Reading a nanobody interface, swap by swap

The target is a YdhG-like domain-containing protein from Micrococcales: MVEAKTKPSDVSPDLLIDQAEPSGRREDARVLKEIMDRVTGEEAVVWGPTMIGYGSYRYTYESGHSGEAMILGFAPRKASMSIYGLQTWAPEELLEQLGKTKLGRDCIWVGRFSSLNLEVLEELVRLAWSRRKELQAMFPGDA

The starting binder is a nanobody: QVQLQESGGGLVQAGGSLRLSCAASGNIRYIFAMGWYRQAPGKEREFVAAIMRGGIIGYADSVKGRFTISRDNAKNTVYLQMNSLKPEDTAVYYCASNLDVYWGQGTQVTVSS

Structure prediction before any mutation:
């Protein structure tokens, strides 16, 4: 379970995006990568088989398993875009203003970005990134 | 909007134990993390422990090994088991959702020497 998500790889984020389907997913993935590149000032890294992520923190589950996770990221999927890391610090009203979304356990699922407020999306990205050191201090893991 | 209610505070002797509870209600679909903070008189509020919806946990160094955070997802409730309590643990303990976005009213914990 945890091992599949915990290791960055040498795979190119741009190559992963270029192979996403359908073409609308690719377009939206490029928009999101541009936002996250600009807000974070860091290089994107592929995590697991299909996730594109920024930064890292160490985690410990209540079960005792530990590992490394990305602070922010996304995965372009055929049915939706999965976006990771936005929820941790998000006020309800900002999530409501984002547009058409489905809130999951560990991510937000969105369809096409034409149904989203991109300024709110960027605000959520900025909020999450701005709190990265607090996140790392709160969840230092076992390392 | 999310509403948080703490309970379980009180007076306890040094070395004793207490268990705090935080029940969440309202728009709970927007709760992705729950945490405990505390504020002693004349001090700033400080982080104690947190748990994310997916089960990731974290502790402040000052409580690690003595405090345990846990949850009952069916009841939308988070617990803080506080063992080996010290007078320095005396504070108002606050529950917060999404780490520090929404706050409960607080519950007083007093540890006597």
């Amino acid at each position: 379970m945890v091992e599949a998500k915990t290791k960055p790889s040498d795979v190119s984020p741009d190559l992963l995006i270029d192979q996403a389907e359908p073409s609308g997913r690719r377009e939206d993935a490029r928009v999101l990568k541009e936002i996250m590149d600009r807000v974070t000032g860091e290089e994107a890294v592929v995590w697991g088989p299909t996730m594109i992520g920024y930064g890292s923190y160490r985690y410990t589950y209540e079960s005792g398993h530990s590992g490394e996770a990305m602070i922010l990221g996304f995965a372009p999927r055929k049915a939706s875009m999965s976006i990771y890391g936005l929820q941790t610090w998000a006020p309800e009203e900002l999530l409501e203003q984002l547009g058409k979304t489905k809130l999951g356990r560990d991510c937000i699922w969105v369809g096409r970005f034409s149904s989203l407020n991109l300024e709110v999306l960027e605000e959520l990205v900025r909020l999450a990134w701005s709190r990265r050191k607090e996140l790392q201090a709160m969840f230092p893991g076992d390392a | 909007q999310v509403q948080l209610q703490e309970s379980g505070g009180g007076l306890v002797q040094a070395g004793g134990s207490l268990r705090l509870s935080c029940a969440a209600s309202g728009n709970i679909r927007y709760i992705f993390a729950m945490g405990w903070y505390r504020q002693a008189p004349g001090k700033e509020r400080e982080f104690v422990a947190a748990i994310m919806r997916g089960g990731i946990i974290g502790y402040a160094d000052s409580v690690k090994g003595r405090f345990t955070i846990s949850r009952d997802n069916a009841k939308n409730t988070v617990y803080l088991q506080m063992n080996s309590l010290k007078p320095e643990d005396t504070a108002v303990y606050y529950c917060a959702s999404n780490l520090d976005v929404y706050w409960g009213q607080g519950t007083q914990v007093t540890v006597s020497s």

The site includes a target loop from Q87 to P91, the helical residues E92 to E96, a loop from L103 to D106, and a strand running from Y57 toward E62. R131, M138 and F139 complete it. Numbering is sequential along each chain, without antibody conventions. All structures and binding outcomes here are computed, not measured.

Every swap is in the binder, and each trial is compared with the baseline, the best design so far.

Trial 1 is N98→Y. In CDR3, N98 hydrogen-bonds to the backbone of target A90. Does the swap make a better binder?

Prediction: No, a far poorer one. Tyrosine loses that bond and only grazes the target's Q87 to A90 stretch and E92, while neighboring binder residues lose contacts. The ring is probably too big for this spot.

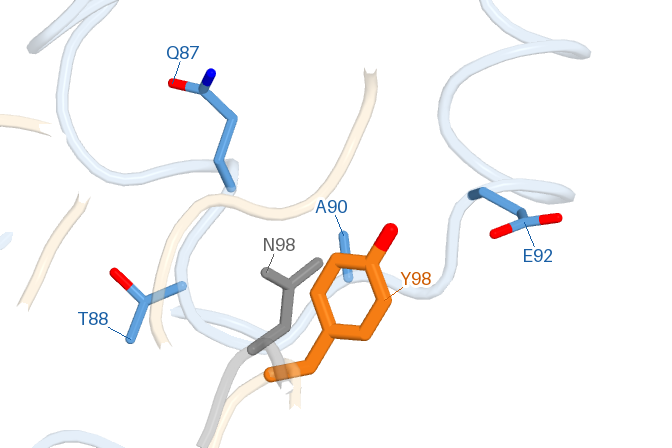
N98→Y beside target Q87, T88, A90 and E92, with the old side chain gray, the new one orange and the target blue. The close-ups each come from a single predicted structure, whose polar contacts are dashed; a bond that most other predictions lack is treated as absent in the text.

Trial 2 is N98→W, replacing the same backbone-bonding asparagine. Does it hurt binding?

Prediction: Yes, badly. The model cannot place the tryptophan reliably, so its contacts are uncertain. Both aromatic results suggest that this position suits a small polar side chain.

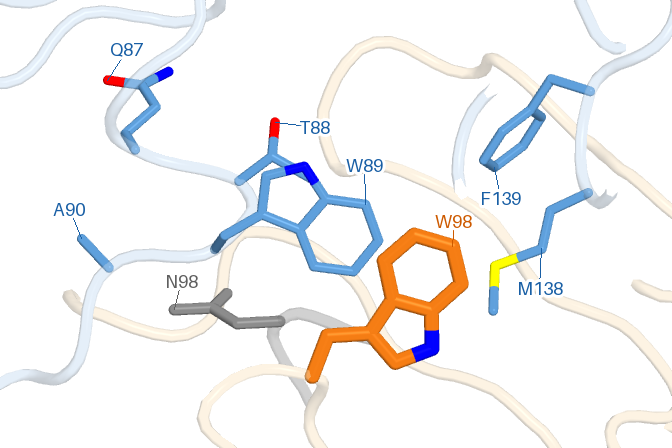
N98→W with target Q87 to A90, M138 and F139.

Trial 3 is G58→L. This CDR2 glycine lies just within reach of target M138 and F139. Does binding get worse or better?

Prediction: Much worse, most likely. Leucine meets target Y57 and M138, but binder Y37 loses M138, and binder A50 and M52 lose F139. The added bulk seems to wedge a hydrophobic patch apart.

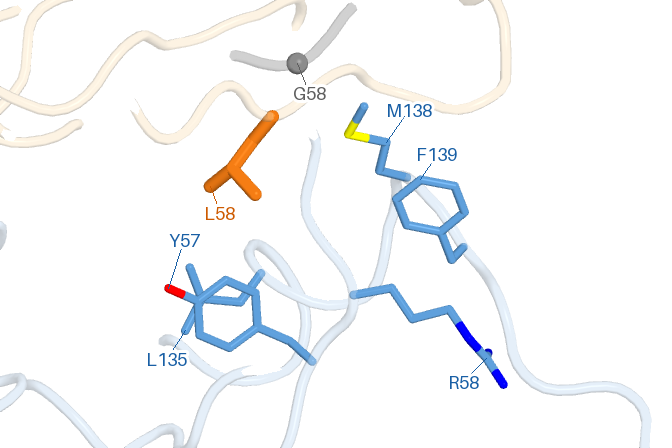
G58→L with target Y57, M138 and F139.

Trial 4 is Y30→S. In CDR1, Y30 rests against target E92, L95, E96 and L103. What outcome should we expect?

Prediction: Likely comparable to the baseline. Serine keeps only E92, while binder F32 trades target L103 for T88 and binder R53 gains a hydrogen bond to Q87. These shifts may compensate, or the ring may contribute less than it seems to. Y30 stays.

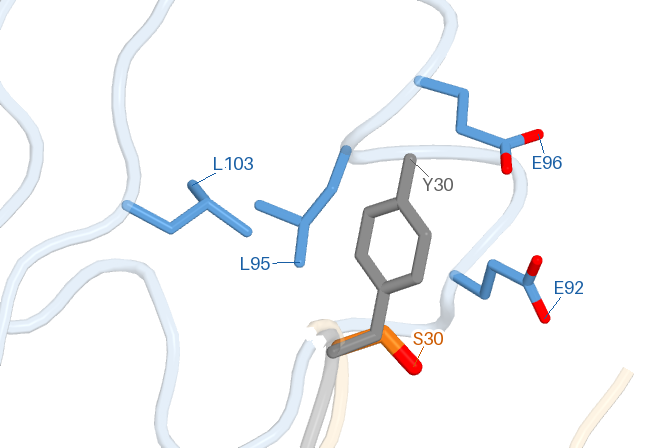
Y30→S with target E92, L95, E96 and L103.

Trial 5 is N27→Y. In CDR1, N27 touches target E92 and hydrogen-bonds to it. Is the variant a weaker or stronger partner?

Prediction: Weaker, it appears. Tyrosine still touches E92 but makes no hydrogen bond, probably a poor trade beside a carboxylate.

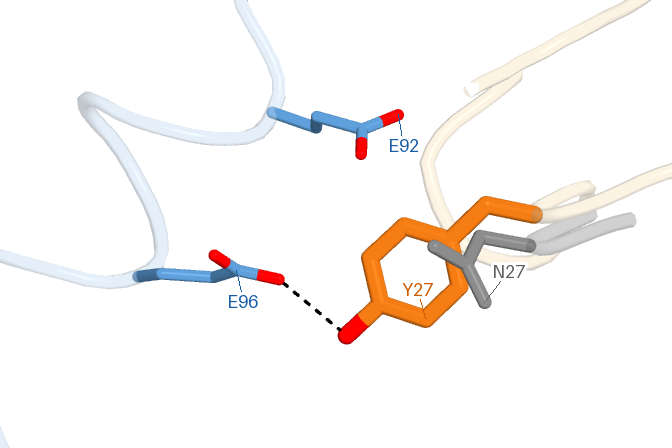
N27→Y with target E92 and E96.

Trial 6 is F32→Y. This CDR1 phenylalanine contacts target Q87, L95 and L103. Is the tyrosine version a better binder?

Prediction: Yes, it is. The ring leaves the leucines and lies against target Q87 and T88. Binder R53 gains a hydrogen bond to Q87, and binder N98 now touches W89. The hydroxyl may favor this more polar setting. Y32 joins the baseline.

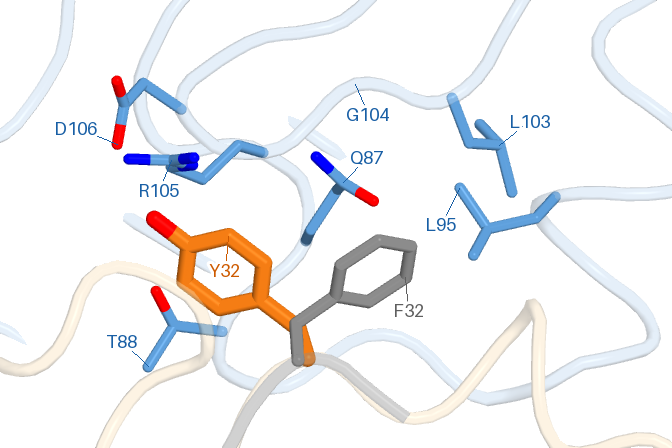
F32→Y with target Q87, T88, L95 and L103.

Trial 7 is Y32→M, replacing the ring that now sits against target Q87 and T88. Does it hurt binding?

Prediction: Yes, it hurts. Methionine keeps those contacts and reaches target D106, but the new contacts of binder R53 and N98 disappear. A flexible chain perhaps supports its neighbors less well than tyrosine does.

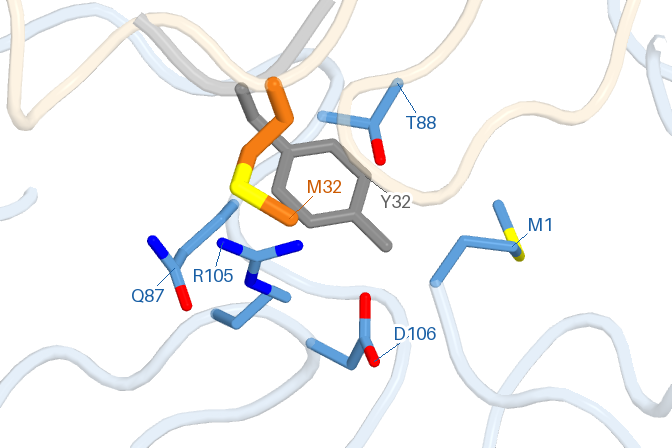
Y32→M with target Q87, T88 and D106.

Trial 8 is M52→L + G54→N, both in CDR2. M52 leans on target F139, and G54 skims target Y61, R105 and D106. Does binding get worse or better?

Prediction: Better, most likely. Leucine keeps the F139 contact, while asparagine nestles against target R105 and D106, hydrogen-bonding to both, through backbone in the case of R105. These bonds offer a plausible reason, but neither swap is tested alone, so the credit belongs to the pair. Both enter the baseline.

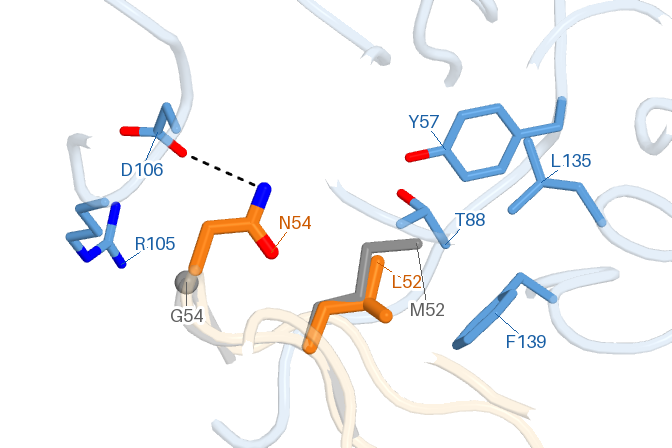
M52→L + G54→N with target R105, D106 and F139.

Trial 9 is L52→R, at the leucine touching target F139. What is the expected outcome?

Prediction: Likely far below the baseline. Arginine keeps F139 and hydrogen-bonds to target Y57 and T88, but binder R53 loses its bonds to Q87 and G104. A long, charged side chain probably fits this greasy spot poorly and unsettles its neighbor.

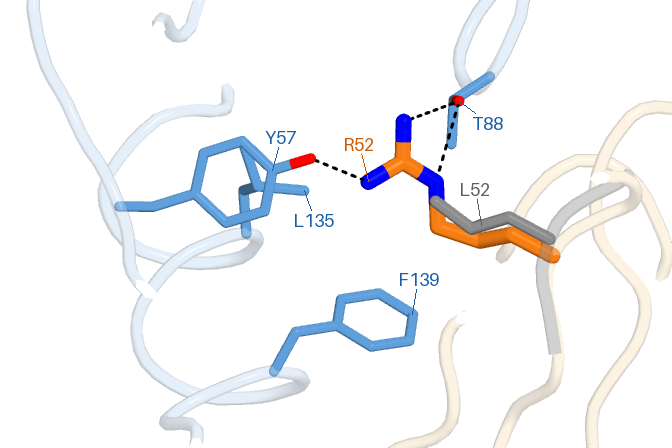
L52→R with target Y57, T88 and F139.

Trial 10 is V101→A. In CDR3, V101 contacts target W89 and P91. Is the variant a weaker or stronger partner?

Prediction: Apparently neither. Alanine only brushes the target loop, so the valine's contacts seem to add little. V101 is retained.

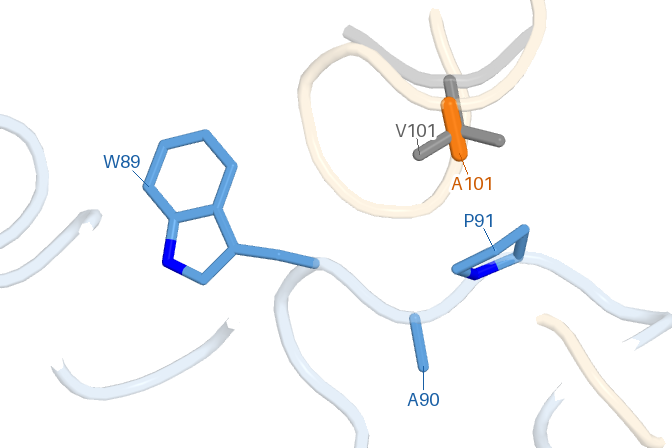
V101→A with target W89, A90 and P91.

Trial 11 is R53→N. In CDR2, R53 lies along target R105 and hydrogen-bonds to Q87 and the backbone of G104. Does the swap make a better binder?

Prediction: No, a much poorer one. Asparagine bonds to the target R105 backbone instead, and binder N54 loses its bond to D106. Arginine's reach is probably what ties the two target loops to CDR2.

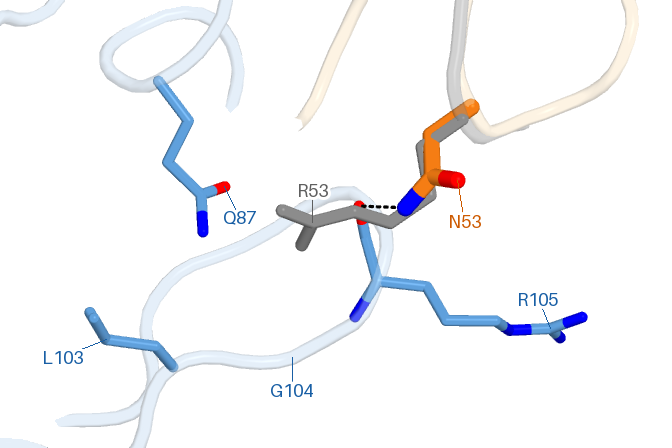
R53→N with target Q87, G104 and R105.

Trial 12 is D100→W. In CDR3, D100 touches target W89 and forms a salt bridge with R131. Does the swap hurt binding?

Prediction: Yes, it does. Tryptophan touches both residues but cannot form the salt bridge, and the extra surface apparently does not repay the loss.

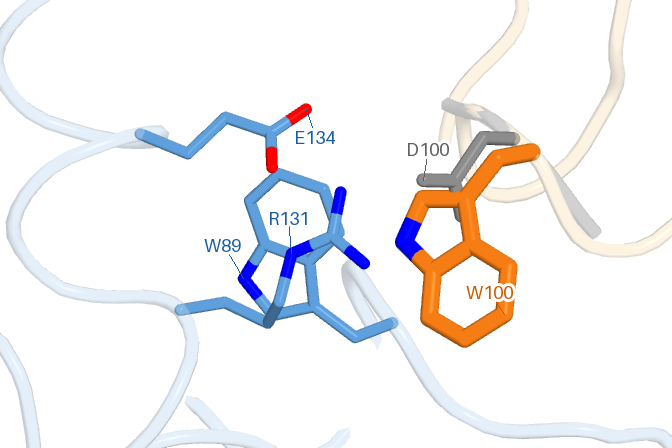
D100→W with target W89, R131 and E134.

Trial 13 is D100→K, reversing the charge next to target W89 and R131. Does binding get worse or better?

Prediction: Most likely neither. Lysine sits near the like charge of R131, but keeps W89 and forms a salt bridge with target E134. With both charges on offer, this patch seems to accept either partner. D100 stays.

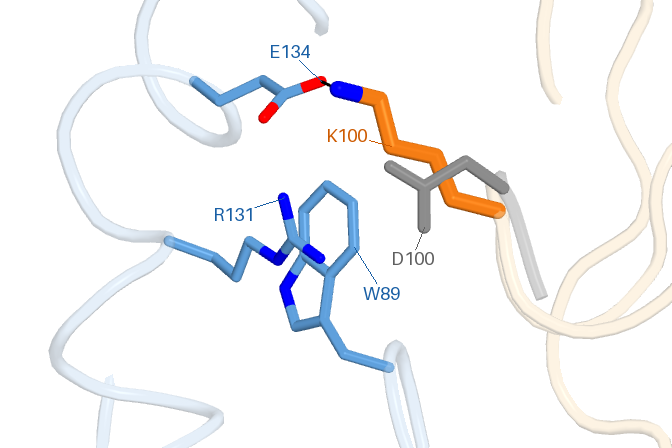
D100→K with target W89, R131 and E134.

Trial 14 is Y59→F. The binder's Y59, in CDR2, has only a glancing contact with target M138. What should we expect?

Prediction: Likely level with the baseline. Phenylalanine is just as peripheral, which suggests that the hydroxyl does little for binding. The tyrosine is kept.

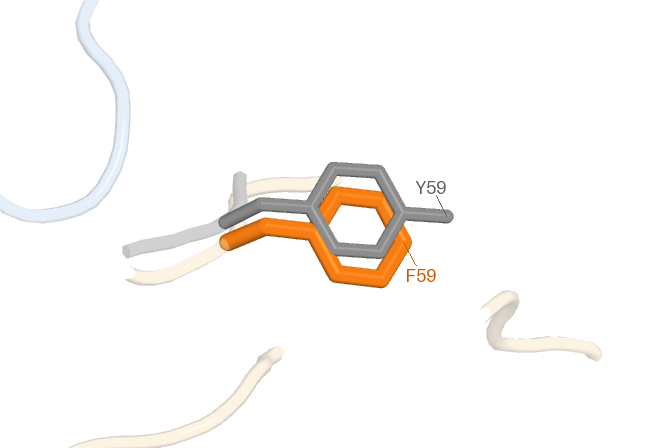
Y59→F, with no target residue close enough to be drawn.

Trial 15 is Y102→R. At the end of CDR3, Y102 hydrogen-bonds to the backbone of target E92. Is the variant a weaker or stronger partner?

Prediction: Stronger, it appears. Arginine forms salt bridges with target E92 and E93, and binder V2 gains a backbone hydrogen bond to E92. Matching this acidic patch probably outweighs binder N27's loss of contact with E92. R102 joins the baseline.

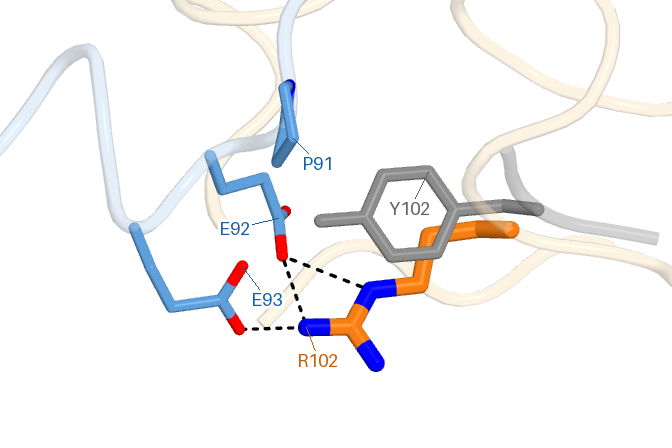
Y102→R with target P91, E92 and E93.

Trial 16 is Y32→F + D100→T. Y32 rests on target Q87 and T88, while D100 touches W89 and pairs with R131. Does this make a better binder?

Prediction: No, a poorer one. Phenylalanine returns to target L95 and L103, and binder R53 loses its bonds to Q87 and G104. Threonine offers R131 only a hydrogen bond and leaves W89. Trial 6 suggests that Y32→F contributes, but the share of D100→T is unknown.

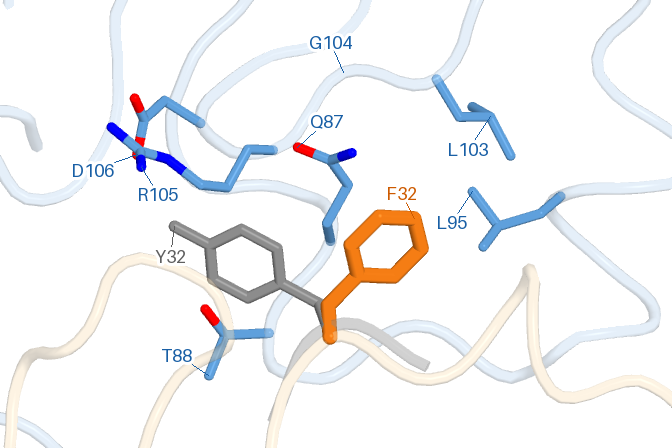
Y32→F with target Q87, T88, L95 and L103.

Trial 17 is L99→Y. In CDR3, L99 sits against target T88 and W89. Does the swap hurt binding?

Prediction: Yes, severely. Tyrosine keeps both contacts and reaches target M138, but binder Y37 loses M138, and binder N98 and D100 lose W89. The larger ring probably crowds its neighbors out of place.

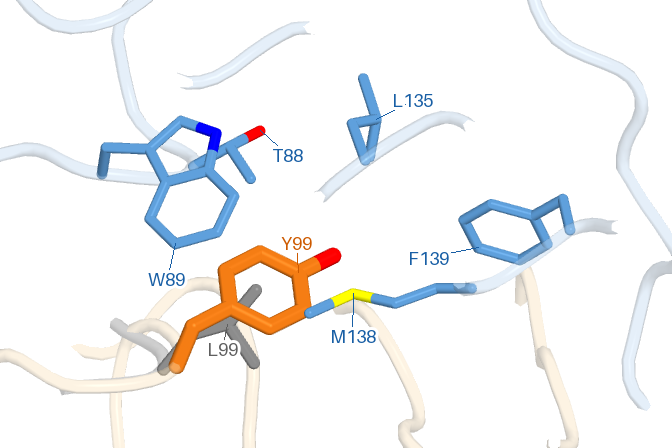
L99→Y with target T88, W89 and M138.

The best design carries F32→Y + M52→L + G54→N + Y102→R. It is predicted to bind far better than the start, with a confidently modelled interface: QVQLQESGGGLVQAGGSLRLSCAASGNIRYIYAMGWYRQAPGKEREFVAAILRNGIIGYADSVKGRFTISRDNAKNTVYLQMNSLKPEDTAVYYCASNLDVRWGQGTQVTVSS

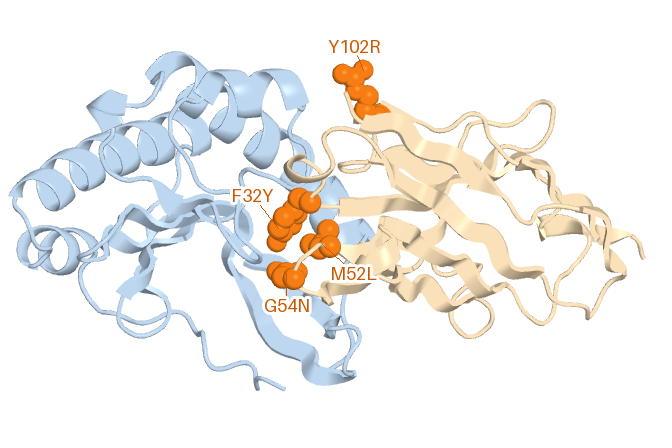
The final complex, with the target pale blue, the binder pale orange and the changed side chains as orange spheres.

What does this target want? Around its Q87 to A90 and G104 to D106 loops, the predictions favor tyrosine at binder position 32, a long arginine at 53, a small asparagine at 98 and leucine at 99. They also favor leucine at 52, against target F139, together with asparagine at 54. Target E92 and E93 suit arginine at 102, and target R131 and E134 suit either aspartate or lysine at 100.

Binder G55 and I57 make backbone bonds to target E62 and T60, I56 meets target aromatic rings, and R71 pairs with E62, though none of these is tested. Positions 30, 59 and 101 tolerate the smaller residues tried.

The predictions argue against added bulk at 58, 98 and 99, arginine at 52, a shorter side chain at 53, and aromatic rings that cost a polar bond at 27 or 100. A new contact is a poor bargain when it displaces those around it.